Nanobody variants against a Flavobacterium columnare plasmid stabilization protein

The target was a plasmid stabilization system protein from Flavobacterium columnare.

Target sequence: MKNFKLVIKSNAQLDLKENINWYNQQKKGLGKTFYAYVKKKAKQLQNYPYSAENRYLDIRTAVIEKFPYMLHYIVDYNNKTIIILAVLHTSKNPDTHYIK

Starting nanobody: QVQLVESGGGLVQAGGSLRLSCAASGFTYDIYVAHWYRQAPGKEREWVAAILWDSGSTHYADSVKGRFTISRDNAKNTVYLQMNSLKPEDTAVYYCNVLAQAGPGRLRFYWGQGTQVTVSS

This is the structural model for those sequences.
Amino acid sequence: MKNFKLVIKSNAQLDLKENINWYNQQKKGLGKTFYAYVKKKAKQLQNYPYSAENRYLDIRTAVIEKFPYMLHYIVDYNNKTIIILAVLHTSKNPDTHYIK
Amino acid sequence: QVQLVESGGGLVQAGGSLRLSCAASGFTYDIYVAHWYRQAPGKEREWVAAILWDSGSTHYADSVKGRFTISRDNAKNTVYLQMNSLKPEDTAVYYCNVLAQAGPGRLRFYWGQGTQVTVSS
Repeated sequence: MKNFKLVIKSNAQLDLKENINWYNQQKKGLGKTFYAYVKKKAKQLQNYPYSAENRYLDIRTAVIEKFPYMLHYIVDYNNKTIIILAVLHTSKNPDTHYIK
Repeated sequence: QVQLVESGGGLVQAGGSLRLSCAASGFTYDIYVAHWYRQAPGKEREWVAAILWDSGSTHYADSVKGRFTISRDNAKNTVYLQMNSLKPEDTAVYYCNVLAQAGPGRLRFYWGQGTQVTVSS
């Protein structure tokens, strides 16, 4: 199977920037380490798009090793693309509510 | 204020057609995916179809493939479900659902109130 393409939506790019900055404030260079693990997980998903748990309807969440963060993504099978929607702390989940 | 407003439901005989609409308003951030779900009395809510907002890629439950078509109009922020060759088993409340950005670093599913579809034999 050929690798899926990777798209990081603008919201997720902002998440990454914010998280990297936060980790650098905790310890010099820690943001770079965080980003390296994010990239490692993203590459794994390009090879195994359905390997992560389906948590919220069609969203999948993949744990980033060594850090309490997850990649929230969807799979566009028709275009062979992994679409990263957010990079969130494990304590955060998308809200679901029924509008009556 | 985000709202999803469904319309187009009603009573139809088996073999007939209906077109559902879901108008999305009040979104200041990106919509990522739109879905239709349905729930028949006494049953669990079931996924029907999805469309990826940017690419237009569509996905369907096996029970509706070839009969239902999901589409969207990005300019109007509206999702459609064209339902053909309707069967009594399609009787349900149909819900529009949207996955969207709700703020910086925040994803949210938004649900409409639903529209009743009744297919008589």

The target site combined nonpolar strand residues, including Ile59, Leu85 and Ala86, with polar residues such as Asp76, a helix bearing Asn11, and the C-terminal tail. Numbering is sequential along each chain and follows no antibody scheme. All structures and outcomes here were computed, and none was confirmed by experiment.

1. S57E with F109S gave a large predicted loss against the starting design. Binder Ser57, in CDR2, had hydrogen-bonded to target Asp76. Phe109, in CDR3, had rested against target Tyr56, Leu57, Ile59 and Pro94 while pairing backbones with Asp95. Serine probably could not cover that nonpolar patch, but no reliable complex emerged to show new contacts.

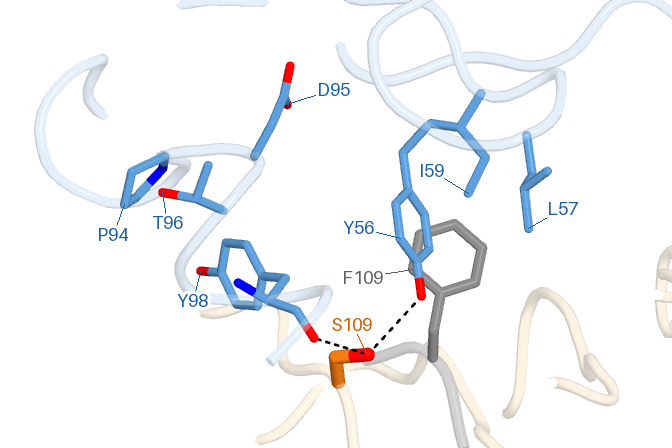
F109S near target Tyr56, Leu57, Ile59 and Pro94, with the old side chain gray, the new one orange and target residues blue. In every panel, a dashed line is a polar contact in that particular model; the description keeps to bonds found in a majority of the models.

2. T58G, R108E and F109Q together came out behind the start in the prediction, with an uncertain binding position. Binder Thr58 had only grazed target Asn78, whereas Arg108 had formed a salt bridge with target Asp95. Charge reversal there, or polar glutamine replacing the Phe109 ring, could explain the loss.

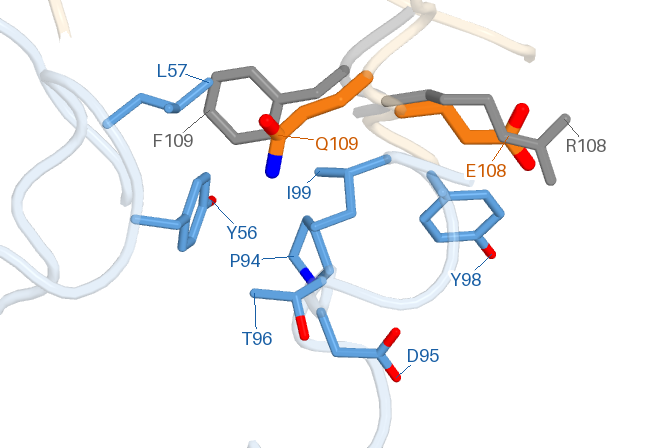
F109Q and R108E near target Tyr56, Leu57 and Asp95.

3. With V33M and F109D, predicted binding was far weaker than at the start. Binder Val33, in CDR1, had made marginal contact with target Asp58 and Ile74. The variant could not be placed reliably, but burying a charged aspartate in the ring's nonpolar site would probably be costly.

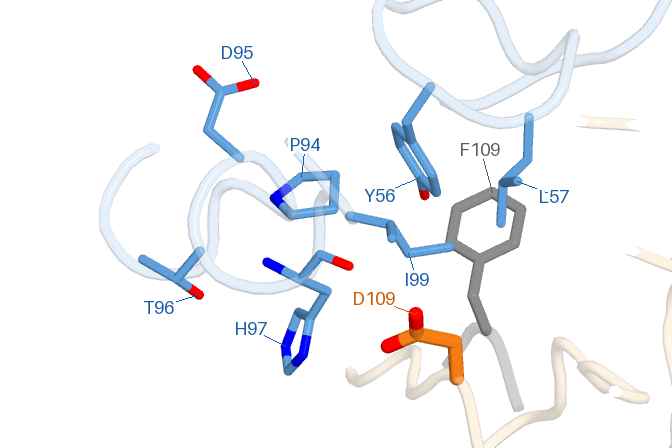
F109D beside target Tyr56, Leu57, Pro94 and Asp95.

4. The N97E and P104F variant was predicted to bind much more weakly than the start. Both CDR3 residues had been peripheral, Asn97 near target Leu57 and Pro104 near target Asn11. Those light contacts did not explain the loss, and the new interface was unresolved.

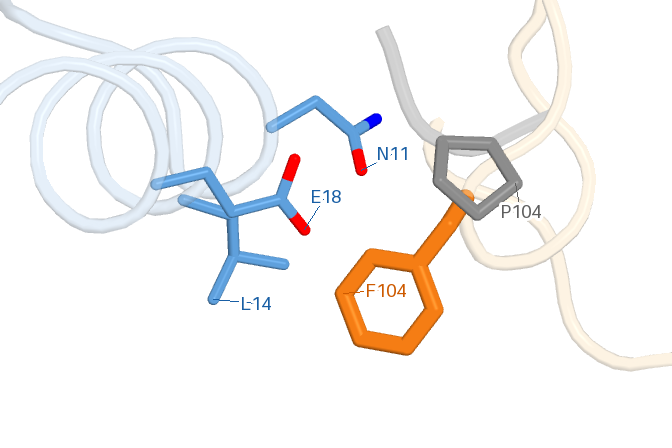
P104F beside target Asn11, Leu14 and Glu18.

5. G103A with G105I fell far behind the start in the prediction. Binder Gly103 had brushed target Asn11, to which the Gly105 backbone had hydrogen-bonded. Glycine permits turns that other residues resist, so added side chains may have distorted CDR3, though no dependable structure showed this.

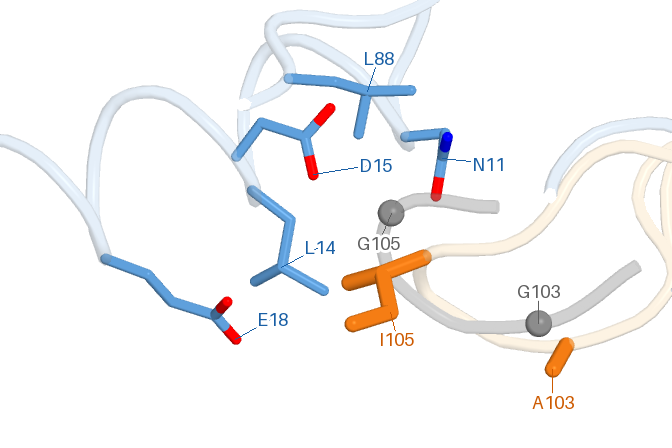
G105I and G103A near target Asn11, Leu14 and Asp15.

6. L99M and G105D produced a predicted loss against the start and left the docking unsettled. Binder Leu99, in CDR3, had leaned on target Ile59. Methionine kept that position nonpolar but changed its shape, while aspartate may have disturbed the backbone bond from Gly105 to target Asn11.

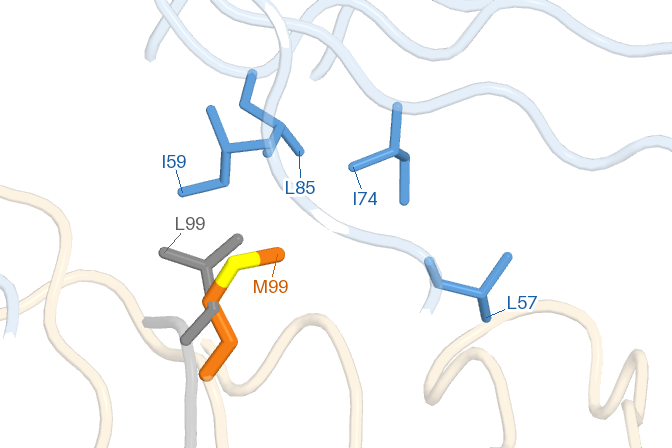
L99M among target Leu57, Ile59, Ile74 and Leu85.

7. For L52T, S57T and F109M, predicted binding was much weaker than at the start. Binder Leu52 and Ser57 had both met target Asp76. Branched threonines may have fitted poorly there, and flexible methionine may have been a poor substitute for a flat ring. No trustworthy complex was available to distinguish these possibilities.

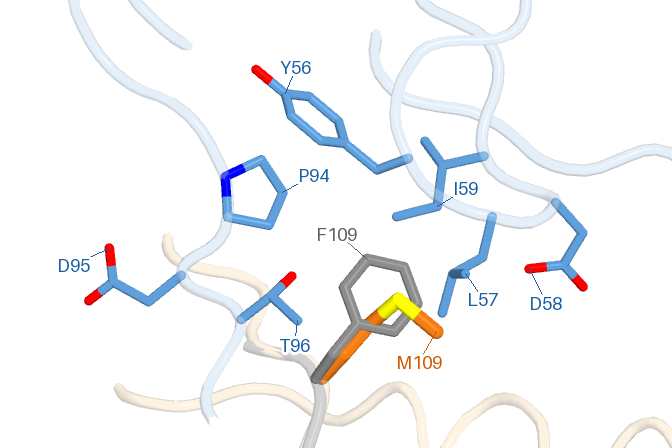
F109M overlaid on the earlier design's pose, near target Tyr56, Leu57 and Ile59.

8. D30S, P104L and L107G brought a large predicted loss against the start, without a well-defined interface. Binder Asp30 and Pro104 had scarcely reached the target, but Leu107 had nestled against target Leu85, Ala86 and Pro94. Removing that hydrophobic side chain was a plausible cause.

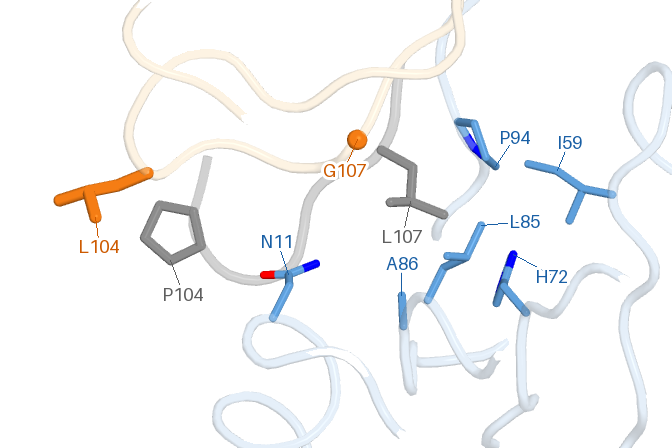
L107G and P104L overlaid on the earlier design's pose, near target Asn11, Leu85, Ala86 and Pro94.

9. L107E with Y110E came out far behind the start in the prediction. Glutamates replaced both the leucine facing the target's nonpolar strand and binder Tyr110, which had lain against target His97. Charge probably suited these packing roles poorly, although the new contacts could not be established.

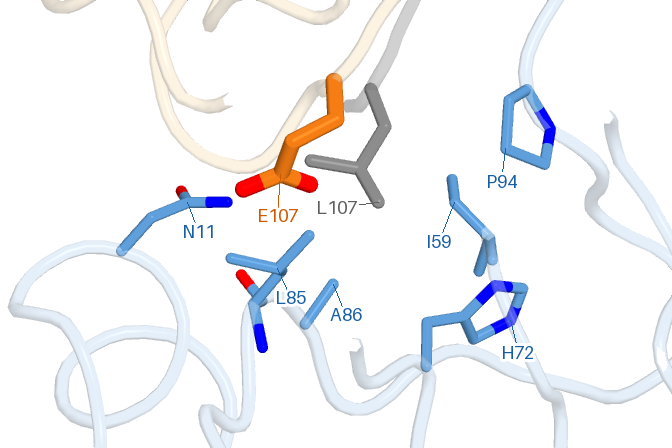
L107E overlaid on the earlier design's pose, near target Leu85, Ala86 and Pro94.

10. The Y32A and R106Y variant was predicted to bind more weakly than the start, which remained the best design so far. Binder Tyr32, in CDR1, had contacted target Lys9 and Leu85, and Arg106 had formed a salt bridge with target Asp95. Losing either the ring or the charge could have mattered, but the variant's placement was uncertain.

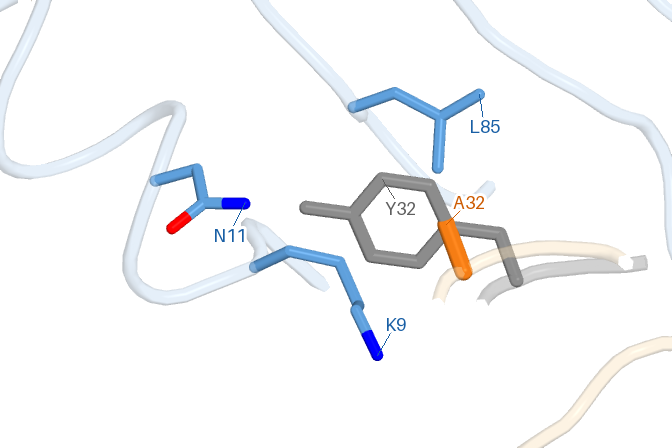
Y32A beside target Lys9, Asn11 and Leu85.

11. Y32T with R108V gave a predicted gain over the start, and both replacements were carried forward. Binder Thr32 kept contact with target Leu85 but not Lys9. Val108 gave up target Asp95 and His97 and lay against Lys100. Elsewhere, binder Gln101 and Gly105 released target Asn11, Gln101 hydrogen-bonded to the target Leu85 backbone, and Pro104 met target Leu14. This rearrangement may have outweighed the lost salt bridge.

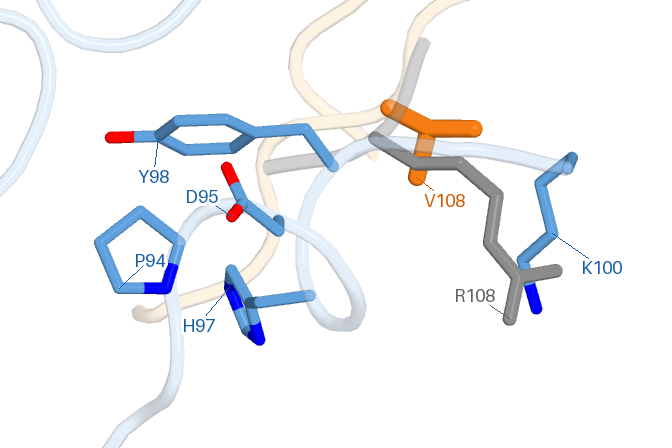
R108V near target Asp95, His97 and Lys100.

12. S55N and P104H came out behind variant 11 in the prediction and were dropped. Binder Ser55, in CDR2, had hydrogen-bonded to target Asp76 and Asn79, whereas Asn55 reached only Asp76. His104 lost proline's contact with target Leu14 and merely skimmed Asp15 and Glu18. Binder Ser57 also lost its bond to target Asn78. Thinner contact in both loops probably outweighed new packing elsewhere.

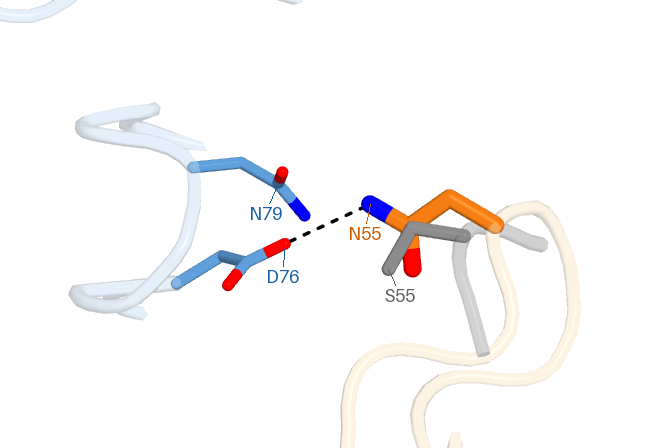
S55N beside target Asp76 and Asn79.

13. With T32Y, P104R and F109Y, the nanobody was predicted to bind far more tightly than variant 11, and it became the best design so far. Restored Tyr32 regained target Lys9. Arg104 kept contact with target Leu14, hydrogen-bonded to Asn11 and formed salt bridges with Asp15 and Glu18, its long, positively charged side chain suiting this acidic helix face. Tyr109 bonded to the target Ile59 backbone, though its packing narrowed to that residue and the backbone pairing with the tail was lost. The binder also shifted, and no single replacement could be credited.

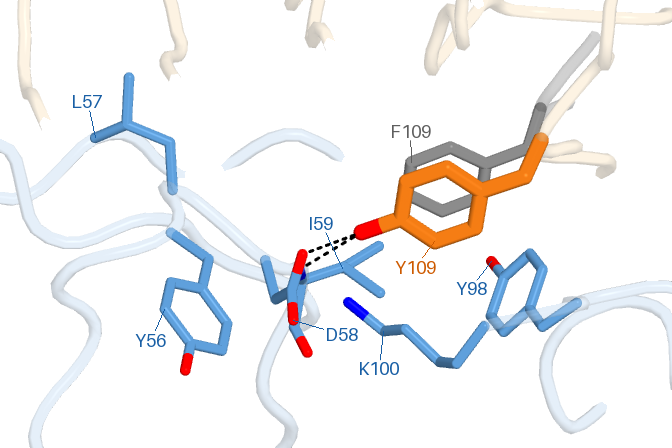
F109Y among target Tyr56, Leu57, Ile59 and Tyr98.

14. S55T with Q101G led to a large predicted loss against variant 13, which was retained. Binder Ser55 had no stable contact in that design, and Thr55 only brushed target Asp76 and Asn79. Gly101 lost glutamine's contact with target Asn11, while binder His35, Ser57 and His59 lost hydrogen bonds, despite some gains elsewhere. Glycine may have loosened CDR3.

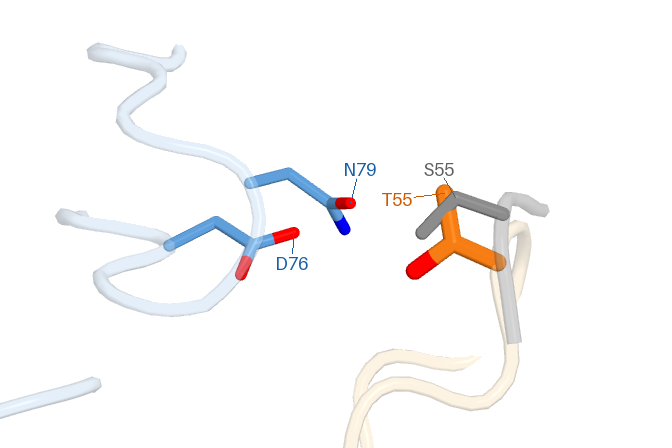
S55T beside target Asp76 and Asn79.

15. S55T with V108L came out ahead of variant 13 in the prediction, and both replacements were kept. Binder Thr55 again made only glancing contact. Where Val108 had grazed target Asp95 and Tyr98, the longer Leu108 settled against Tyr98 and Ile99. The binder shifted, bringing its His35, Tyr37 and Leu99 to target Asp58, Leu57 and Leu85, respectively, at the expense of some other contacts. Better packing against the tail plausibly helped. The result also pointed to Q101G as the likelier problem in variant 14.

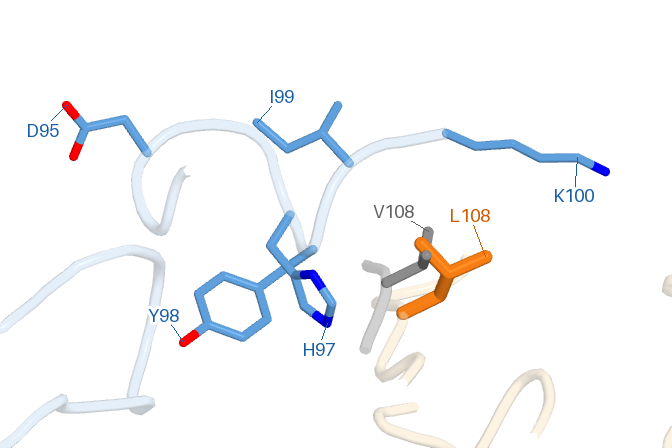
V108L near target Asp95, Tyr98 and Ile99.

16. After L108R and Y109E, predicted binding was far weaker than for variant 15, and neither replacement was kept. Binder Leu108 had covered the target's tail, while Tyr109 had contacted target Tyr56, Leu57, Ile59 and Tyr98 and hydrogen-bonded to Asp58 and nearby backbone. Charged side chains probably disrupted this cluster, although no credible bound arrangement emerged.

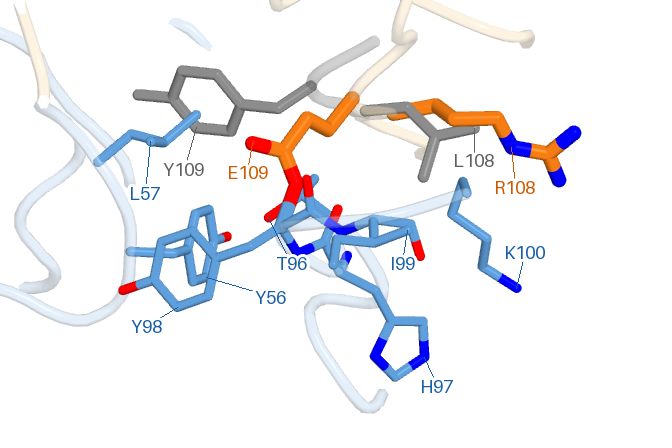
Y109E and L108R near target Tyr56, Leu57, Tyr98 and Ile99.

17. N97W with R106E gave a large predicted loss against variant 15. Binder Arg106 had lain against target His97 and hydrogen-bonded to its backbone, and Asn97 had lightly touched target Leu57. Neither new residue held a consistent contact, and binder His35, Tyr37 and Ser57 lost interactions as others formed. The missing hold on the tail or tryptophan's bulk may have been responsible.

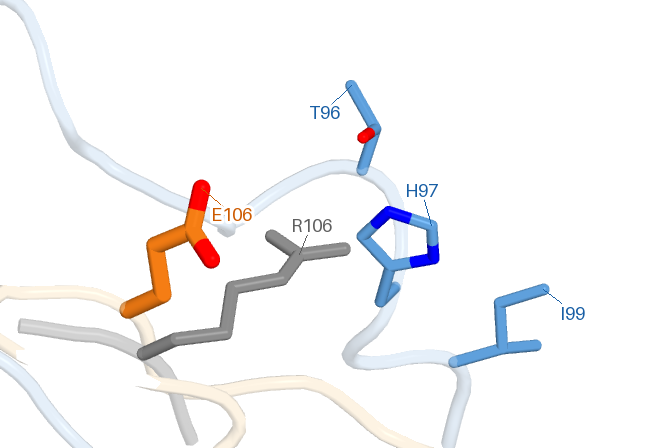
R106E near target Thr96, His97 and Ile99.

Variant 15 was the best design overall, with predicted binding far stronger than at the start. Its net replacements were S55T, P104R, R108L and F109Y.

Final nanobody: QVQLVESGGGLVQAGGSLRLSCAASGFTYDIYVAHWYRQAPGKEREWVAAILWDTGSTHYADSVKGRFTISRDNAKNTVYLQMNSLKPEDTAVYYCNVLAQAGRGRLLYYWGQGTQVTVSS

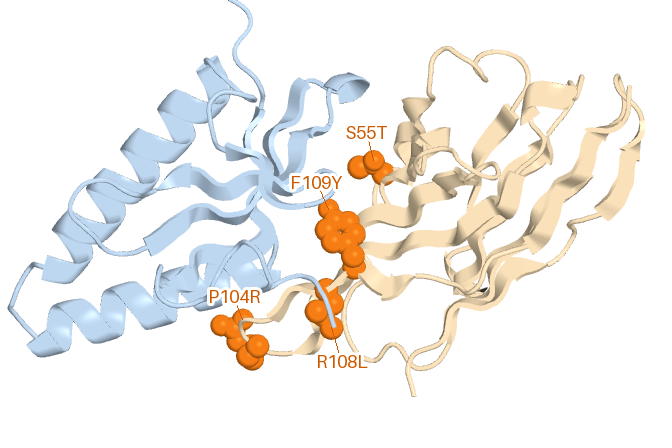
The whole final complex, with the target pale blue, the binder pale orange and side chains that differ from the start as orange spheres.

The predictions favored an interface carried mainly by CDR3, although replacements always came in groups, so preferences at single positions remain inferences. At binder position 109 they favored an aromatic ring against target Tyr56, Leu57 and Ile59, with tyrosine adding hydrogen bonds. They also favored leucine at 107 against target Leu85 and Ala86, a nonpolar side chain such as leucine at 108 against the tail, and arginine at 104 facing target Asp15 and Glu18. Binder Tyr32, Gln101 and Arg106, along with the CDR2 contacts around target Asp76, supported this core. Changes to avoid, as judged by the predictions, were nonaromatic residues at 109, glycine at 101 or 107, replacement of Gly105, and acidic residues along binder positions 105 to 110.